Target, a maize protein containing a ubiquitin-like protease family domain: MVGLSTKDMPVTKSDSIDVLCDYIMSIEDDTTLEMTWVRSFNPFKIEISIKDLQNILTIHQDMTLRCFDMAVRLLANKESRRPKGEIINNRKHYMDMCFWRMIGFGKLPKYHQDPTTEELAKTLDCWPSMNYYITGCRYVLMPWKFNGCHALFVIDHVKKHVTFIDFTPTQDLCKHMPYKRFEEAIIMASKKYKIAYNKKCSGWAEDIFKWEHTIQTGVPIYSRGFNTSYLVLQAMTMWGNDRRMEFVGDAKIVRRNFVIDLLSYEDNSCRYAIPANIQRRLIDIAKKD

Starting design, a 63-residue minibinder: KKPYDKKEAMKENKKFMDSPDVTKDDLADLLDKLLDKYDPDEDQEFDLEQNVFFAYKDAERRR

Structure prediction before any mutation:
Amino acid sequence: MVGLSTKDMPVTKSDSIDVLCDYIMSIEDDTTLEMTWVRSFNPFKIEISIKDLQNILTIHQDMTLRCFDMAVRLLANKESRRPKGEIINNRKHYMDMCFWRMIGFGKLPKYHQDPTTEELAKTLDCWPSMNYYITGCRYVLMPWKFNGCHALFVIDHVKKHVTFIDFTPTQDLCKHMPYKRFEEAIIMASKKYKIAYNKKCSGWAEDIFKWEHTIQTGVPIYSRGFNTSYLVLQAMTMWGNDRRMEFVGDAKIVRRNFVIDLLSYEDNSCRYAIPANIQRRLIDIAKKD
Amino acid sequence: KKPYDKKEAMKENKKFMDSPDVTKDDLADLLDKLLDKYDPDEDQEFDLEQNVFFAYKDAERRR
Repeated sequence: MVGLSTKDMPVTKSDSIDVLCDYIMSIEDDTTLEMTWVRSFNPFKIEISIKDLQNILTIHQDMTLRCFDMAVRLLANKESRRPKGEIINNRKHYMDMCFWRMIGFGKLPKYHQDPTTEELAKTLDCWPSMNYYITGCRYVLMPWKFNGCHALFVIDHVKKHVTFIDFTPTQDLCKHMPYKRFEEAIIMASKKYKIAYNKKCSGWAEDIFKWEHTIQTGVPIYSRGFNTSYLVLQAMTMWGNDRRMEFVGDAKIVRRNFVIDLLSYEDNSCRYAIPANIQRRLIDIAKKD
Repeated sequence: KKPYDKKEAMKENKKFMDSPDVTKDDLADLLDKLLDKYDPDEDQEFDLEQNVFFAYKDAERRR
């Protein structure tokens, strides 16, 4: 390994990120590739191996569902650390793809058993890093994937409005089909949530069928979906900031930054599995902010 | 057994959905056949199940 001493090589934050990601991509040993470097237990266990990190860094591959759900946890973790004095009506609740699987969206009845009211409520309020319930959020951000397309539903409890952000040219299909099925899923989830809380809550969107919905314009449109997961995650981050959304489209940059975010995840239960030299590099990258 | 081929699977799905008198049992059989024929990973299975489900709901709507 040429350049084993890298103390003097990286000069910028971007250079430091590149050195670390290039090292990860250089790992070829199959046993090493199966090692878990990131683990998050709540609401359910997700493990990210070195091979998963390599897949994220591979430009022509989209995120797996498991890696996407982990990315949502990173967002939820950041949201939970917002100062408590901030305006409550701007809080964001982040949903992941597990919600759709749990409620059987896109499954035939033969292959799906409805969750109990307790299971559904636990999933909706299951982000331990978040100190608030879904009913206390203005925005509920619900990613969706269909037929290689990634999109985002934004539920706005203050305006009683649903915004659909579609990064693909399939708007006619999504416009007609997803909204009706989306509404049915939300009504069912809201009713079960109310039951789980012994009807002390009003639910969170039982009347969503009365709400107006729009398609957000001015976002990137792609004919292929291998970066749309990253665009959805950026939209989830930027929504509600009173500014025009400006997307980073460079696939290399977004993927490398995501790997750094994963390795720096504060609730990583297996942080000790990351080699000490890599941990030092992560600290150095954080200092260059 | 076969590596998953979305294009081929969607042709089978469309051919099936274009048939008259498609029933829920027929669709379950189609999905079972596709899952047995291909070796989809978790992400591919999610996509396949959604495509079969929504094609069925579209066919049901057209009746």

The site on the target combines a loop from Gly104 to Tyr111, a strand and loop from Trp144 to Gly148, and helical residues including Leu65, Arg101 and Arg181. It offers hydrophobic surfaces among several positive charges. Below, residues numbered 64 or higher are the target's, and the rest are the binder's. All structures and binding effects described here are computed, and none is measured.

## Step 1: Lys57

Problem: With alanine in place of Lys57, does the starting design gain or lose affinity?

Solution: Neither, by prediction. Lys57, on helix 3, has no lasting target contact to give up, although the variant's pose is uncertain. The start remains the running best.

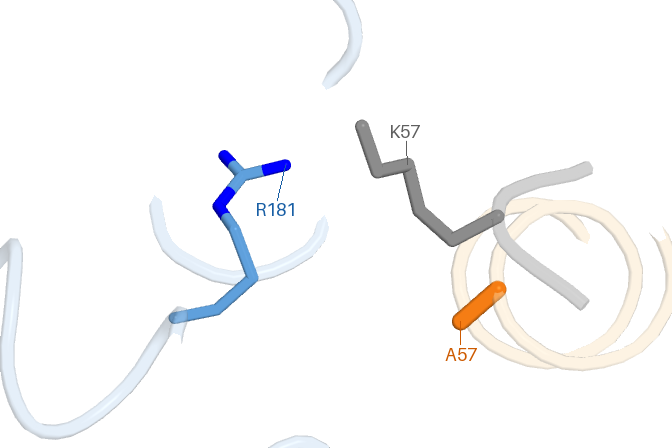
Alanine in place of Lys57, with target Arg181; close-ups show old side chains gray, new ones orange and target residues blue. The close-ups each come from a single predicted structure, whose polar contacts are dashed; the description keeps to bonds found in a majority of the models.

## Step 2: Gln50

Problem: Is phenylalanine in place of Gln50 good or bad for binding?

Solution: Bad, as modelled. Gln50 hydrogen-bonds to the backbone of target Lys145 and rests against Phe146. The variant cannot be placed reliably, plausibly because a phenyl ring cannot make that bond. Gln50 stays.

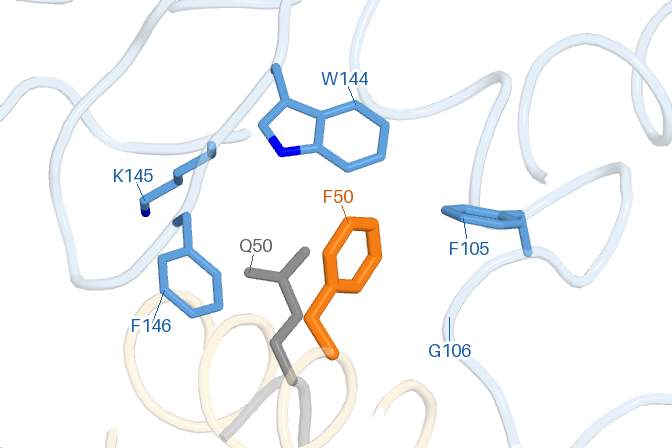
Phenylalanine in place of Gln50, with target Trp144, Lys145 and Phe146.

## Step 3: Phe46 and Gln50

Problem: With tyrosine in place of Phe46 and lysine in place of Gln50, is binding tighter or looser than in the running best?

Solution: Predicted looser, so neither is kept. Phe46 lies against target Leu65 and Arg101, and Gln50 supplies its backbone bond. The new contacts are uncertain, and the blame cannot be divided.

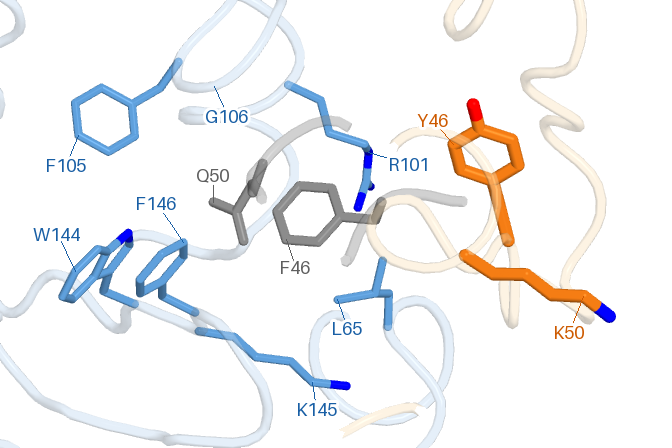
Tyr46 and Lys50 overlaid on the earlier pose, with target Leu65, Arg101 and Lys145.

## Step 4: Phe54

Problem: Which binds more tightly, the running best or the variant with valine in place of Phe54?

Solution: The running best is predicted to, and it stands. Phe54 meets target Phe105, Phe146 and Arg181. Valine yields no dependable pose and is probably too short to span them.

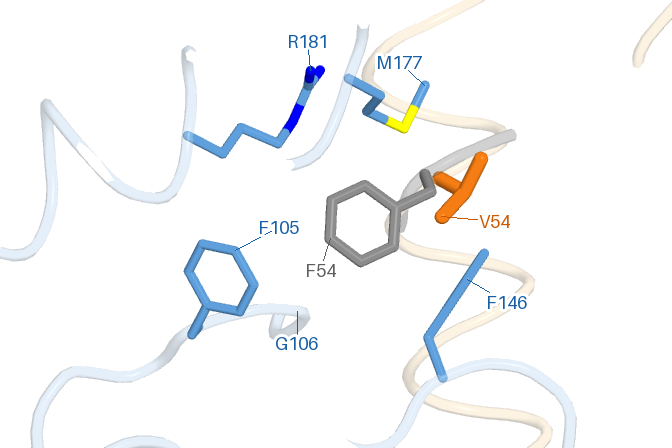
Valine in place of Phe54, overlaid on the earlier pose, with target Phe105, Phe146 and Arg181.

## Step 5: Phe53

Problem: How is binding affected by tyrosine in place of Phe53?

Solution: It is predicted to improve, and Tyr53 is carried forward. The ring still covers target Gly106 and Lys107 and now reaches Phe105. Elsewhere, binder Leu31 meets target Leu108, Tyr56 meets Pro109, and Arg61 forms a salt bridge with Glu184. The hydroxyl-bearing ring may seat the binder better along the loop.

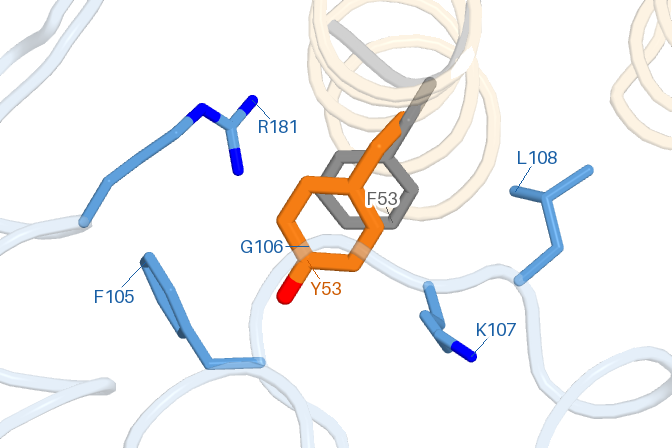
Tyrosine in place of Phe53, with target Phe105, Gly106 and Lys107.

## Step 6: Ala28

Problem: With glutamate in place of Ala28, is affinity gained or lost?

Solution: A gain is predicted, and Glu28 joins the running best. On helix 2, alanine only grazes target Leu108 and Tyr111, whereas the longer glutamate settles against Leu108. Its negative charge may also suit this lysine-bearing loop.

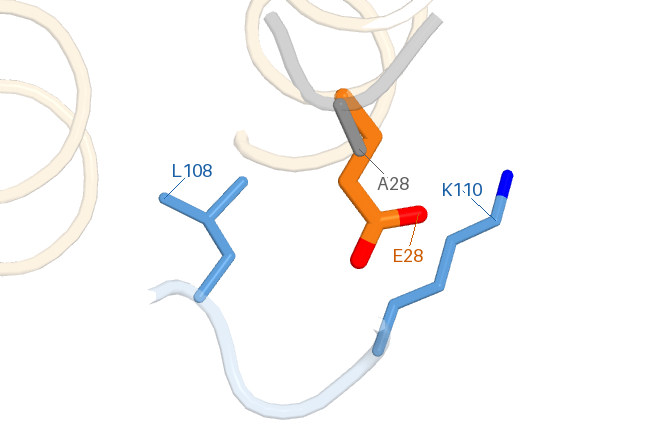
Glutamate in place of Ala28, with target Leu108 and Lys110.

## Step 7: Phe46 and Tyr53

Problem: Good or bad for binding: tyrosine in place of Phe46, with phenylalanine in place of Tyr53?

Solution: Neither, as computed, so the running best stands. Tyr46 keeps target Leu65, Arg101 and Lys145 but loses Met97, while Phe53 touches the same loop residues as Tyr53. A neutral pair can conceal opposing effects.

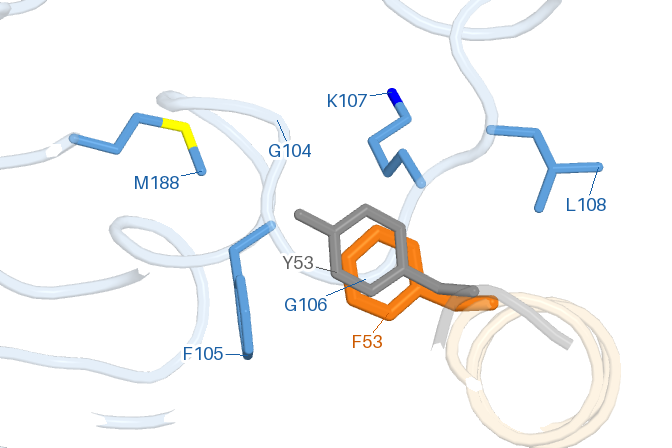
Phenylalanine in place of Tyr53, with target Phe105, Gly106 and Lys107.

## Step 8: Ala55 and Tyr56

Problem: Is binding tighter or looser with asparagine in place of Ala55 and phenylalanine in place of Tyr56?

Solution: Much looser, by prediction, and both are dropped. Ala55 has no regular target partner, while Tyr56 leans on target Leu108 and Pro109. The variant's pose is unresolved. Asparagine may weaken the helix, the lost hydroxyl may matter, or both.

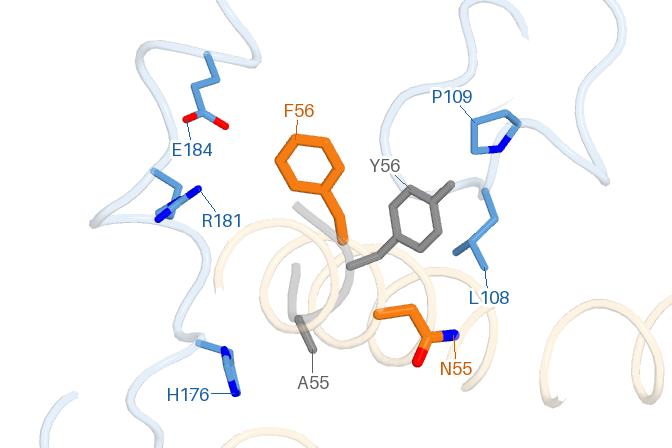
Asn55 and Phe56 overlaid on the earlier pose, with target Leu108, Pro109 and Arg181.

## Step 9: Arg61

Problem: Compare the running best with the variant carrying lysine in place of Arg61: which binds more tightly?

Solution: They look equivalent in prediction, so Arg61 stays. Both form a salt bridge with target Glu184, and both sit near another positive charge: arginine against Arg181, lysine near Lys180.

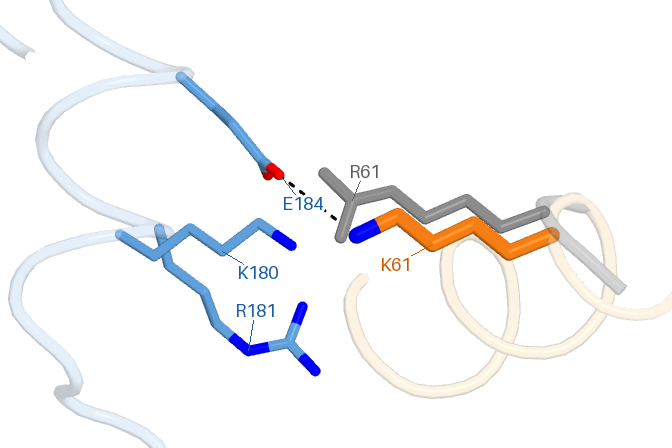
Lysine in place of Arg61, with target Lys180, Arg181 and Glu184.

## Step 10: Tyr53

Problem: How does glutamine in place of Tyr53 affect binding?

Solution: Predicted binding falls sharply, and Tyr53 stays. Glutamine touches target Gly106 and Leu108 and hydrogen-bonds to the Lys107 backbone, but leaves Phe105. Binder Glu28 and Val52 lose Leu108, and Glu49 shifts its salt bridge from Arg101 to Lys107. One hydrogen bond apparently cannot replace a ring's broad packing.

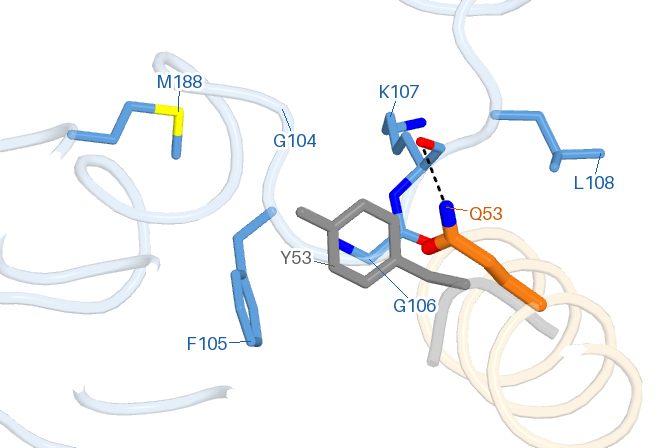
Glutamine in place of Tyr53, with target Phe105, Gly106, Lys107 and Leu108.

## Step 11: Phe46

Problem: Does the binder gain or lose affinity with threonine in place of Phe46?

Solution: It is predicted to lose heavily, so Phe46 stays. The ring spans target Leu65, Met97, Arg101 and Lys145. Threonine, whose placement is uncertain, is probably too small and polar for this patch.

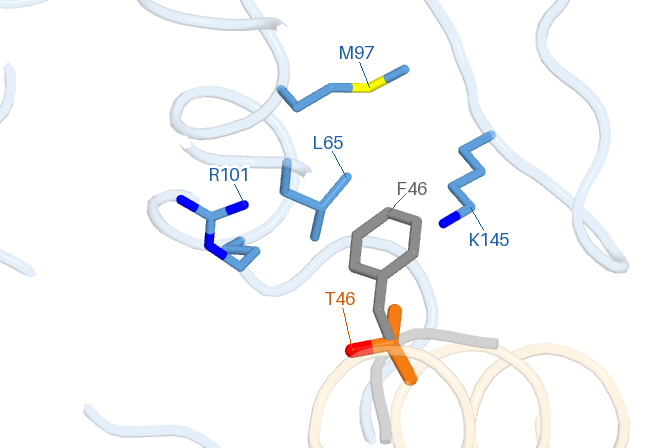
Threonine in place of Phe46, with target Leu65, Met97, Arg101 and Lys145.

## Step 12: Tyr53

Problem: Is phenylalanine in place of Tyr53, on its own, good or bad for binding?

Solution: Bad, as modelled, and Tyr53 stays. The ring keeps its partners, but binder Glu49 again trades target Arg101 for Lys107, so the hydroxyl may act indirectly. This agrees with step 5 and hints that Tyr46 offsets the loss in step 7.

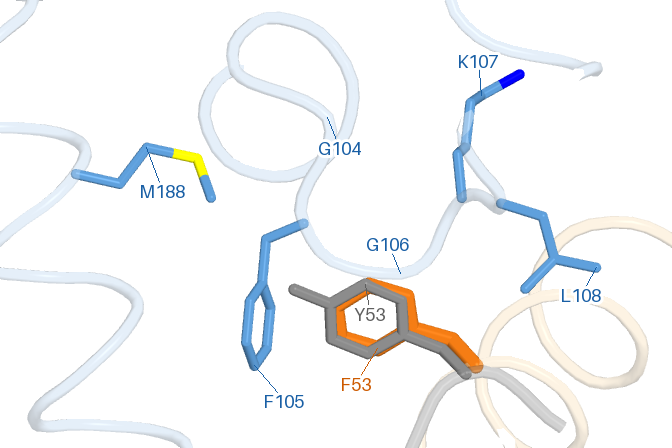
Phenylalanine in place of Tyr53, with target Gly104 through Leu108.

## Step 13: Asp43

Problem: Does valine in place of Asp43 make a tighter or a looser binder?

Solution: A far looser one is predicted, so Asp43 stays. Aspartate nestles against target Thr64 and Leu65 and hydrogen-bonds to the Leu65 backbone. Valine's side chain cannot form that bond, which may explain why no trustworthy pose emerges.

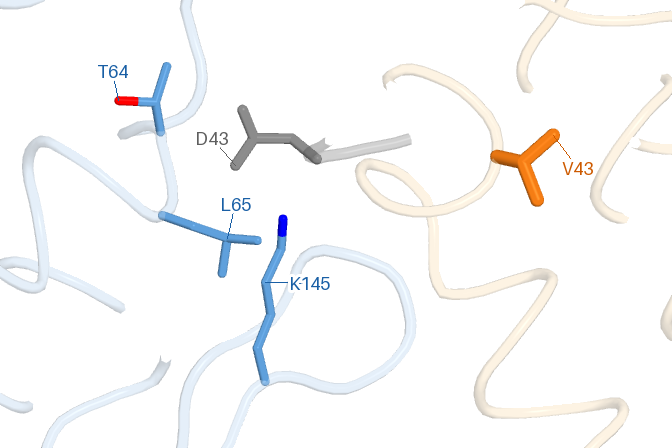
Valine in place of Asp43, overlaid on the earlier pose, with target Thr64, Leu65 and Lys145.

## Step 14: Glu42

Problem: Which binds more tightly, the variant with glycine in place of Glu42 or the running best?

Solution: The running best, by prediction, so Glu42 stays. It only brushes target Leu65; glycine holds no contact, and binder Leu35 loses target Tyr111. Glycine's flexibility may destabilize helix 3.

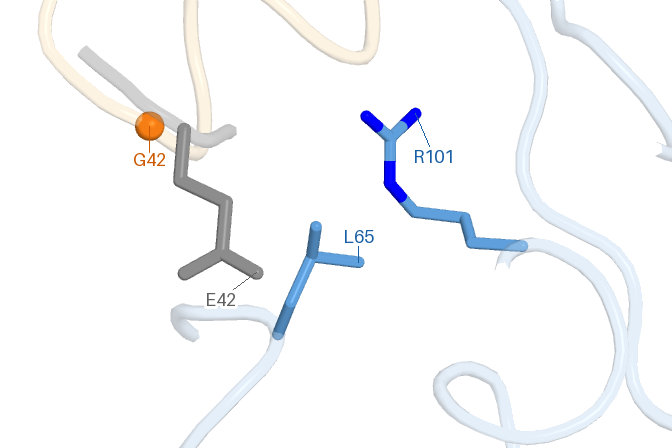
Glycine in place of Glu42, with target Leu65 and Arg101.

## Step 15: Ala9

Problem: How is binding affected by tryptophan in place of Ala9?

Solution: Positively, as computed, and Trp9 is carried forward. Neither side chain at this helix 1 position consistently touches the target. Binder Lys6 gains a hydrogen bond to target Asn147 while Phe46 loses Met97, which does not clearly explain the improvement.

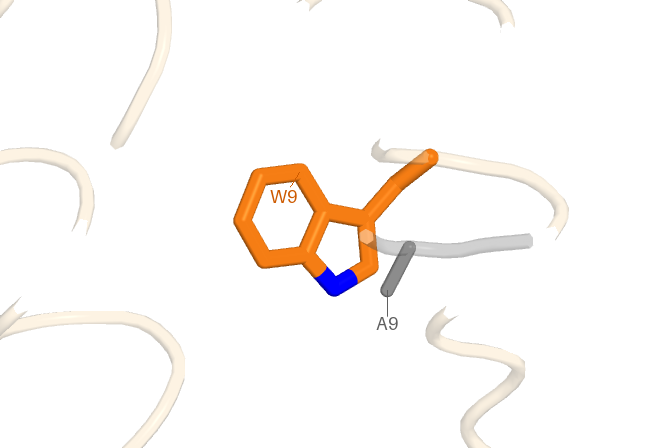
Tryptophan in place of Ala9, with no target residue near enough to draw.

## Step 16: Lys6 and Arg61

Problem: With glutamine in place of Lys6 and lysine in place of Arg61, is affinity gained or lost?

Solution: Gained, by prediction, and both are kept. Gln6 preserves the bond to target Asn147, and Lys61 the bridge to Glu184. Binder Asp47 gains a salt bridge with Lys145 and contact with Asn147; Asp43 gains a backbone hydrogen bond to Lys145, while Asp32 loses one to Tyr111. Step 9 hints that Gln6 matters more, perhaps by removing positive charge near Lys145, but it is never tested alone.

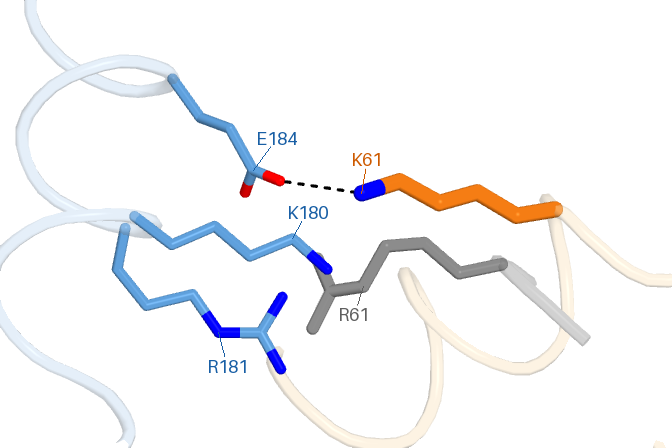
Lysine in place of Arg61, with target Lys180, Arg181 and Glu184.

## What the target wants

The best design carries Gln6, Trp9, Glu28, Tyr53 and Lys61. It has a confidently modelled interface and is predicted to bind far better than the start.

Final sequence: KKPYDQKEWMKENKKFMDSPDVTKDDLEDLLDKLLDKYDPDEDQEFDLEQNVYFAYKDAEKRR

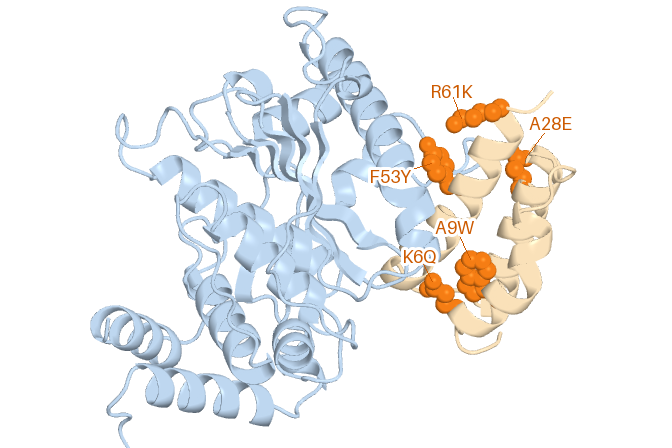
The final complex, with the target pale blue, the binder pale orange and substituted side chains as orange spheres.

The predictions favor an interface carried by helix 3, with aromatic rings at 46, 53 and 54, preferably tyrosine at 53. They favor polar side chains that bond to the target backbone at 43 and 50, here aspartate and glutamine. Helix 2 supports these through Glu28, Leu31 and Leu35 against target Leu108 and Tyr111, while binder acids pair with target Arg101, Lys110, Lys145 and Arg181. Position 61 accepts lysine or arginine, and tryptophan is favored at 9 for unclear reasons.

The predictions argue against replacing the three rings with smaller side chains, putting hydrophobic residues at 43 or 50, placing glycine at 42, or combining Asn55 with Phe56.